Mutating a minibinder against a cyanobacterial YHS domain-containing protein

The target was a YHS domain-containing protein from Cyanophyceae: MVLDGQDVAAYFTQSKLVMGVTQFKHNWHGITWMFASAPNRDMFAKNPEKYAPQYGGYCAQAASEGNLVVTQPDAWKIVNGKLDLNYDKKVQAQWMGDIPGHIALANKNWPAILNNKELFRSAKIKVMHGYS

The starting binder was: NILEEILYILEEIILPLNAMEWMNQREIKKTGSKKAKRELRIVQRLIKTFQRIFRRVLKEWEASQ

Predicted structure:
Amino acid sequence: MVLDGQDVAAYFTQSKLVMGVTQFKHNWHGITWMFASAPNRDMFAKNPEKYAPQYGGYCAQAASEGNLVVTQPDAWKIVNGKLDLNYDKKVQAQWMGDIPGHIALANKNWPAILNNKELFRSAKIKVMHGYS
Amino acid sequence: NILEEILYILEEIILPLNAMEWMNQREIKKTGSKKAKRELRIVQRLIKTFQRIFRRVLKEWEASQ
Repeated sequence: MVLDGQDVAAYFTQSKLVMGVTQFKHNWHGITWMFASAPNRDMFAKNPEKYAPQYGGYCAQAASEGNLVVTQPDAWKIVNGKLDLNYDKKVQAQWMGDIPGHIALANKNWPAILNNKELFRSAKIKVMHGYS
Repeated sequence: NILEEILYILEEIILPLNAMEWMNQREIKKTGSKKAKRELRIVQRLIKTFQRIFRRVLKEWEASQ
């Protein structure tokens, strides 16, 4: 999972990019998630899957193409109650040219594109969960 | 654990290289840029090198678990 320290709950509650702070944090899926407030942290802790970005925080357009690419926190959009991130706003604009099609492709590719052993985070999850 | 630290460092190198590869591939498809073709070749060599190192270190880490 890839994040830049942004408060992911704030995308839903404030419809804007808000940076988290270390005072309000929660550990989930081996990641320290940071929030701008205790209420936002507590909302995430209660239902993390509601607020966590799709595709592990990787680029939704790149995921539709079968690639793992980092994102920028300002290239965000909520579609059908789910947070999608993109590499940048230019890529996001291209992704928005066929949102349902790109989501369908990304969902088909995800999570299998994580089976790349070049990501230690993925390998560590496998070992922690008993997969060899 | 030193192996885990090395693996996280390698991941931090490989992820930006993957983004550079993807962006150059998109530029080549869109414009045929000769600059993007040159950069892609360099980036792909670097990815291959760091992936090979990553796989060797990962194998050692798995054996130590």

Every structure and binding change described here was computed, and none was measured.

1. We began with L7R/Y8L/K30R. The binder's Leu7 and Tyr8 rested on target Phe120, and its Lys30 sat near the like-charged target Lys90. Think of this variant as about neutral for predicted binding. Arg7 still reached Phe120, while Leu8 and Arg30 had no lasting partner and the binder shifted. Relief of charge repulsion may have offset lost packing.

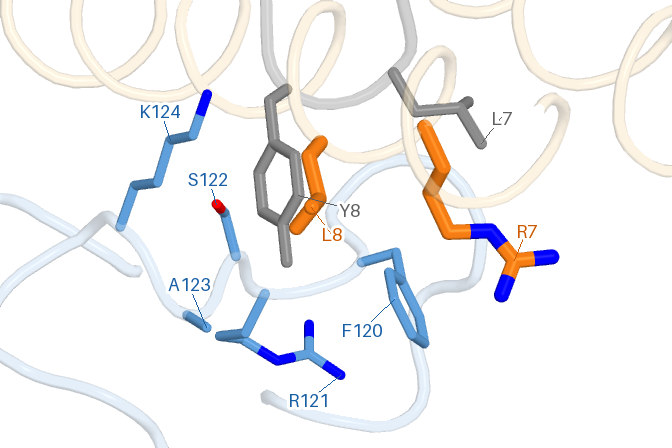
L7R/Y8L near target Phe120 and Lys124, with old side chains gray, new ones orange and target residues blue. Here and below, any dashes link polar atoms that lie close in one sampled model; some don't hold up in repeat predictions, and the text doesn't count them.

2. Next came A19K/F54Y. Binder Ala19 grazed target Val69, Val70 and Tyr87, while Phe54 lay against target Glu118, Leu119 and Phe120. The pair left the modelled hold much as it was in the baseline, still the starting design. Lys19 met Val69 and hydrogen-bonded to Tyr87, but Tyr54 only brushed Leu119, so gain and loss perhaps cancelled.

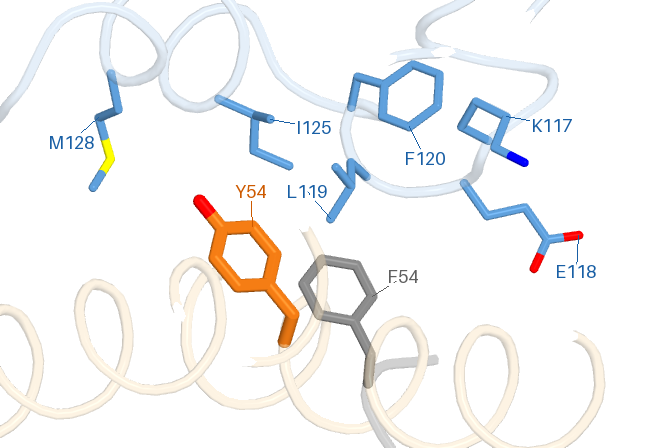
F54Y beside target Glu118, Leu119 and Phe120.

3. In E11K/L15I, binder Glu11 had touched target Leu119, hydrogen-bonded to the backbone of Phe120 and Arg121, and formed a salt bridge with Arg121. Binder Leu15 had contacted target Val70 and Leu119. The prediction: likely a poorer binder than the baseline. No reliable structure emerged, so repulsion between Lys11 and Arg121 remained a guess.

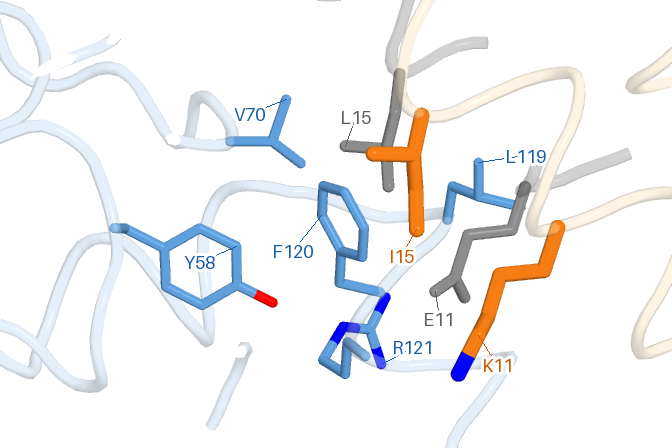
E11K/L15I with target Val70, Leu119 and Arg121.

4. E11V/N18F/F54A replaced that same Glu11, along with Asn18, which skimmed target Leu68 and Val69, and Phe54, which covered target Glu118 through Phe120. With these introduced, predicted affinity rose sharply, and this became the baseline. Val11 lay against target Leu119 and His129, Phe18 met target Lys117, and Ala54 hardly reached Leu119. Target Phe120 traded binder residues 4, 7 and 8 for Leu15. Together, the mutations seemingly let the binder settle into a better hydrophobic fit.

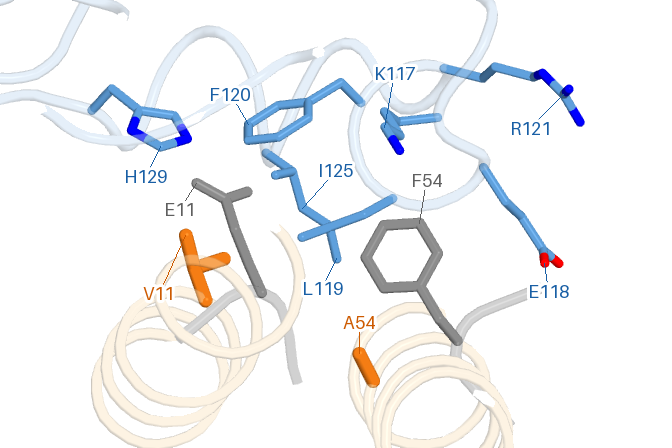
E11V/F54A among target Leu119, Phe120, Arg121 and His129.

5. A19K/E39K/T49K changed Ala19, now resting on target Tyr87, and two second-helix residues without stable target contacts. The model's verdict was essentially unaltered binding. Lys19 reached target Val69 as well as Tyr87, but binder Leu15 lost target Phe120, possibly offsetting the gain.

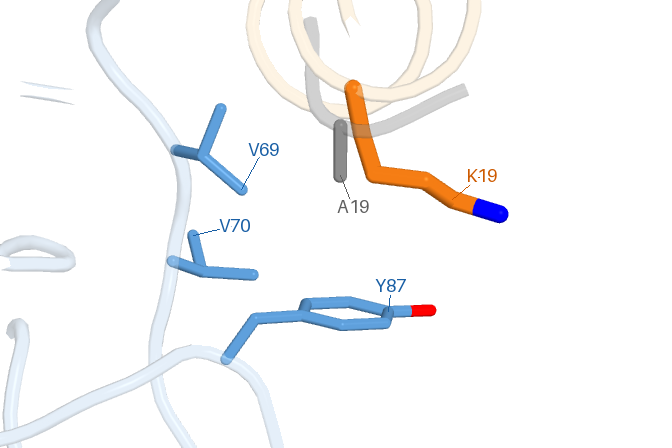
A19K near target Val69, Val70 and Tyr87.

6. L15Q altered a binder leucine nestled among target Tyr58, Val70 and Phe120. The computed consequence was that binding worsened greatly. Gln15 kept Val70 and hydrogen-bonded to Tyr58, but lost Phe120. A hydrogen bond apparently could not repay the cost of placing an amide in this greasy patch.

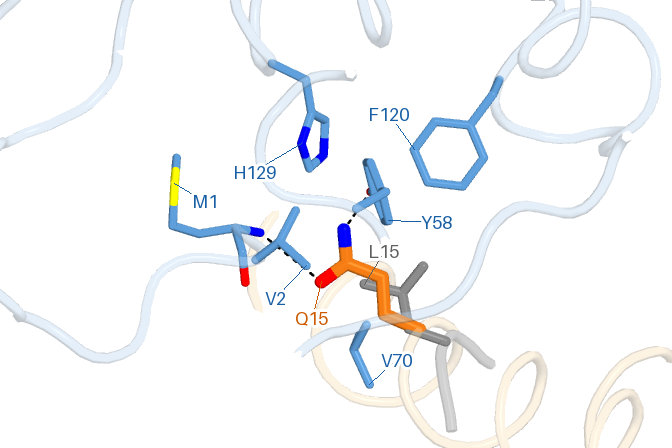
L15Q among target Tyr58, Val70 and Phe120.

7. M23V/R26L replaced binder Met23, which leaned on target Tyr87, and Arg26, which hydrogen-bonded to target Gln94. Think of this pair as a large downgrade to predicted binding. The binder could not be placed with confidence. Leucine's side chain cannot make arginine's hydrogen bond, and valine is shorter than methionine, so either mutation could have contributed.

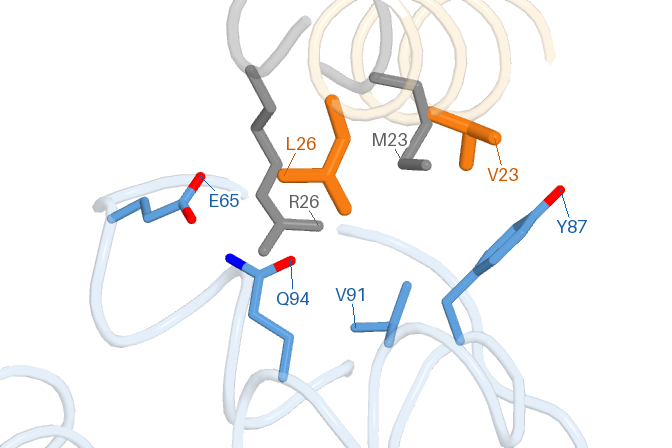
M23V/R26L with target Glu65, Tyr87 and Gln94.

8. E4N changed the binder glutamate that lay against target Lys124 in a salt bridge. It left the modelled hold looser than the baseline's. Asn4 found no steady partner, suggesting that the shorter, neutral side chain could not replace the charge pair.

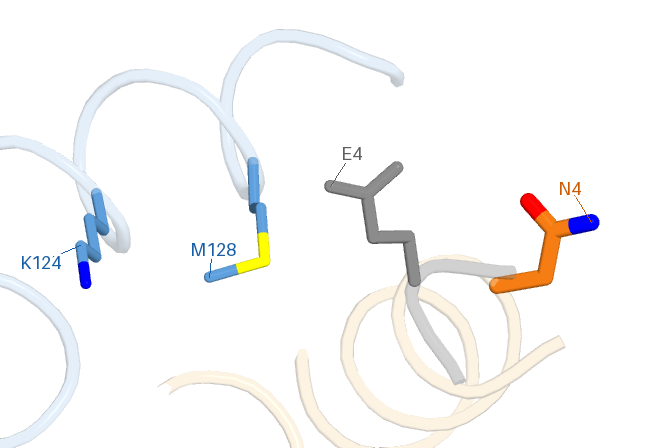
E4N beside target Lys124 and Met128.

9. In V11I/L15Q, binder Val11 had touched target Leu119 and His129, and Leu15 the target's Tyr58, Val70 and Phe120. The prediction: likely a far poorer binder than the baseline. Ile11 contacted target Phe120, Ile125 and His129, while Gln15 hydrogen-bonded to Tyr58 and His129. Since L15Q alone had fared badly, glutamine was the probable cause, and isoleucine did not rescue it.

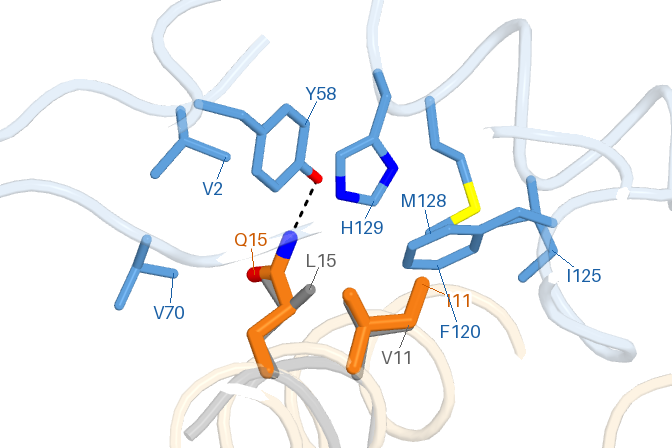
V11I/L15Q among target Tyr58, Phe120, Ile125 and His129.

10. F18N restored the binder's original asparagine where Phe18 had rested on target Lys117. With it introduced, predicted affinity fell. Asn18 only grazed target Leu68 and Lys117. This reversal isolated one mutation from variant 4 and suggested that the ring mattered, probably by covering the lysine's hydrocarbon stem.

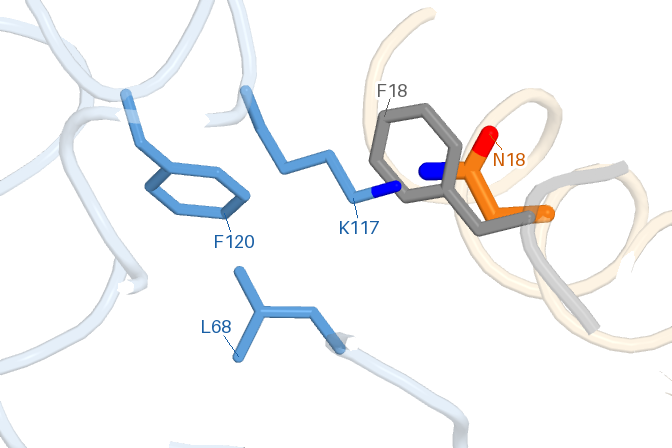
F18N near target Leu68, Lys117 and Phe120.

11. R26Y exchanged the binder arginine that hydrogen-bonded to target Gln94. The model returned severely impaired binding. Without a trustworthy structure, contacts could not explain this, though a rigid, neutral ring may be ill suited to a site beside the target's acidic Glu65.

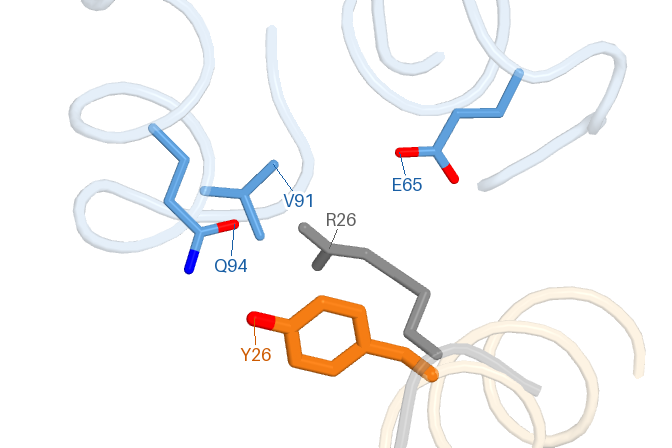
R26Y with target Glu65, Val91 and Gln94.

12. F18V took us back to the binder ring lying on target Lys117. Here the computed consequence was much weaker binding. Val18 scarcely reached target Leu68, and binder Glu21 lost its salt bridge to Lys117. Valine is hydrophobic but short and less comfortable in helices, so the position seemed to need reach as well as greasiness.

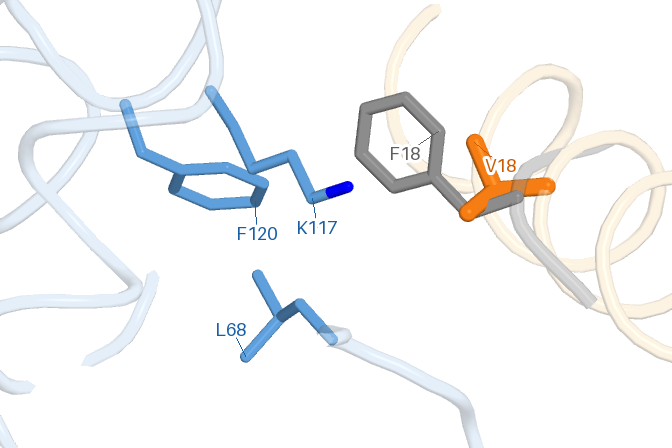
F18V beside target Leu68, Lys117 and Phe120.

13. L15F/Q51R/R55Y changed Leu15 in its hydrophobic patch, Gln51, which skimmed target Glu118 and Leu119, and Arg55, salt-bridged to Glu118. Think of the trio as a major downgrade to expected binding. Phe15 kept leucine's partners, Arg51 took over the salt bridge, and Tyr55 made no lasting contact. Crowding at position 15 was plausible, but the contacts did not identify a cause.

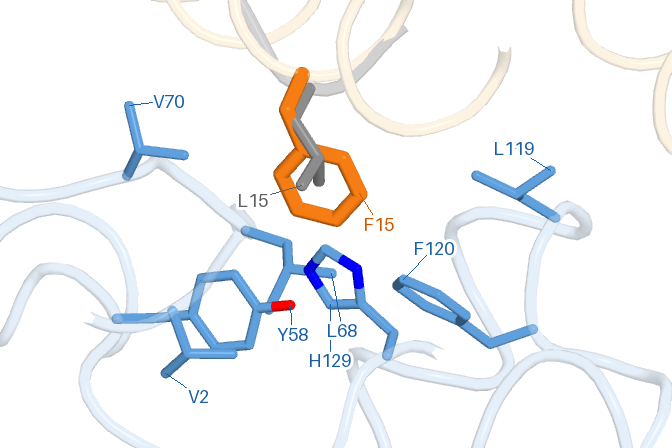
L15F among target Tyr58, Val70 and Phe120.

14. E21Y replaced the binder glutamate paired with target Lys117. It left the predicted grip looser than the baseline's. Tyr21 had no stable partner, and although binder Phe18 gained target Phe120, that apparently did not make up for the salt bridge.

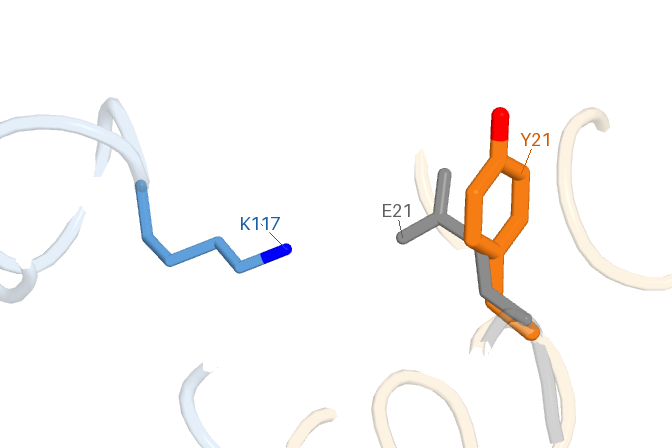
E21Y beside target Lys117.

15. In P16E/R55M, binder Pro16 had no steady target contact, while Arg55 lay against target Glu118 in a salt bridge. The prediction: likely a better binder, and it became the baseline. Glu16 brushed target Val70 and Met55 settled on target Leu119, while binder Val11 and Phe18 gained target Ile125 and Phe120, respectively. Removing proline may have relaxed the first helix, or methionine may have improved packing; neither was tested alone.

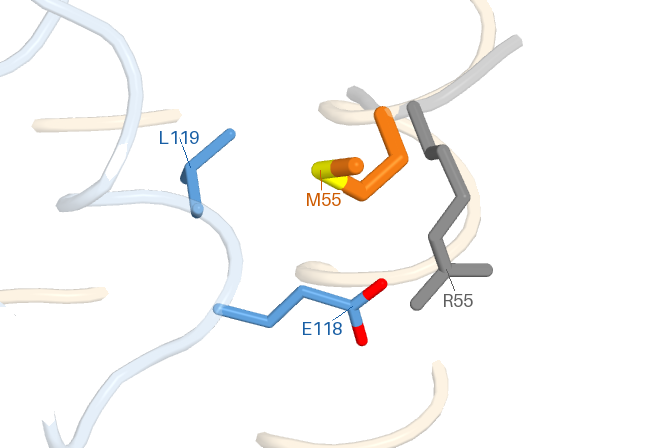
R55M near target Glu118 and Leu119.

16. E21D shortened binder Glu21, which by now only grazed target Lys117. With it introduced, computed affinity held about steady, and the baseline stayed. Asp21 made no lasting contact. With the salt bridge already gone and the charge preserved, there was presumably little to lose.

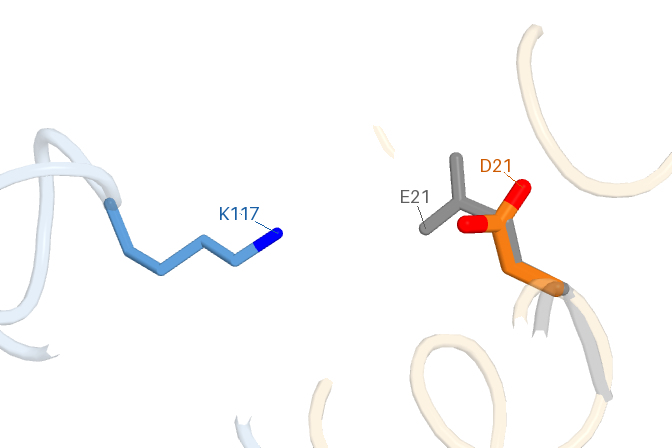
E21D beside target Lys117.

17. A19K, by itself, replaced the binder alanine resting on target Tyr87. The model returned improved binding, and the mutation was kept. Lys19 stayed on Tyr87, binder Ile14 gained target Phe120, and binder Gln25 hydrogen-bonded to target Asn67, while binder residues 7 and 8 lost contacts. Lysine's long stem may have covered the ring better, a benefit perhaps masked in variants 2 and 5 by companion mutations or different baselines.

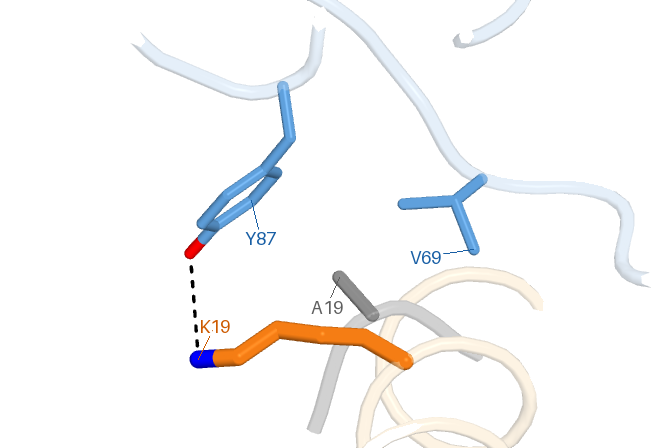
A19K with target Val69 and Tyr87.

The best design carried E11V/P16E/N18F/A19K/F54A/R55M and was predicted to bind far better than the start: NILEEILYILVEIILELFKMEWMNQREIKKTGSKKAKRELRIVQRLIKTFQRIAMRVLKEWEASQ

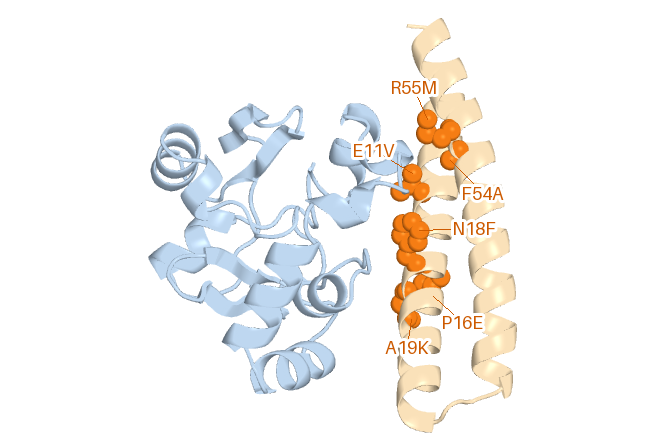
The final complex, with the target pale blue, the binder pale orange and mutated side chains as orange spheres.

So what did this target want? The predictions favored a hydrophobic face on the binder's first helix, with Val11, Ile14, Leu15 and Phe18 gathered around target Phe120. The clearest evidence supported leucine at 15 and a large ring at 18. Further along, they favored Lys19 on target Tyr87 and Arg26 reaching target Glu65 and Gln94. Binder Trp22 lay among target Gln61, Ala62, Val69 and Tyr87 and hydrogen-bonded to Glu65, though it was never varied.

They also favored an acidic residue at binder position 4, opposite target Lys124. Small Ala54 and flexible Met55 against target Leu119 belonged to the favored design, but like Val11 and the removal of Pro16, they arrived only in combinations. The changes to avoid, on these predictions, were glutamine at 15, a small side chain at 18, tyrosine at 21 or 26, and loss of the charge at 4.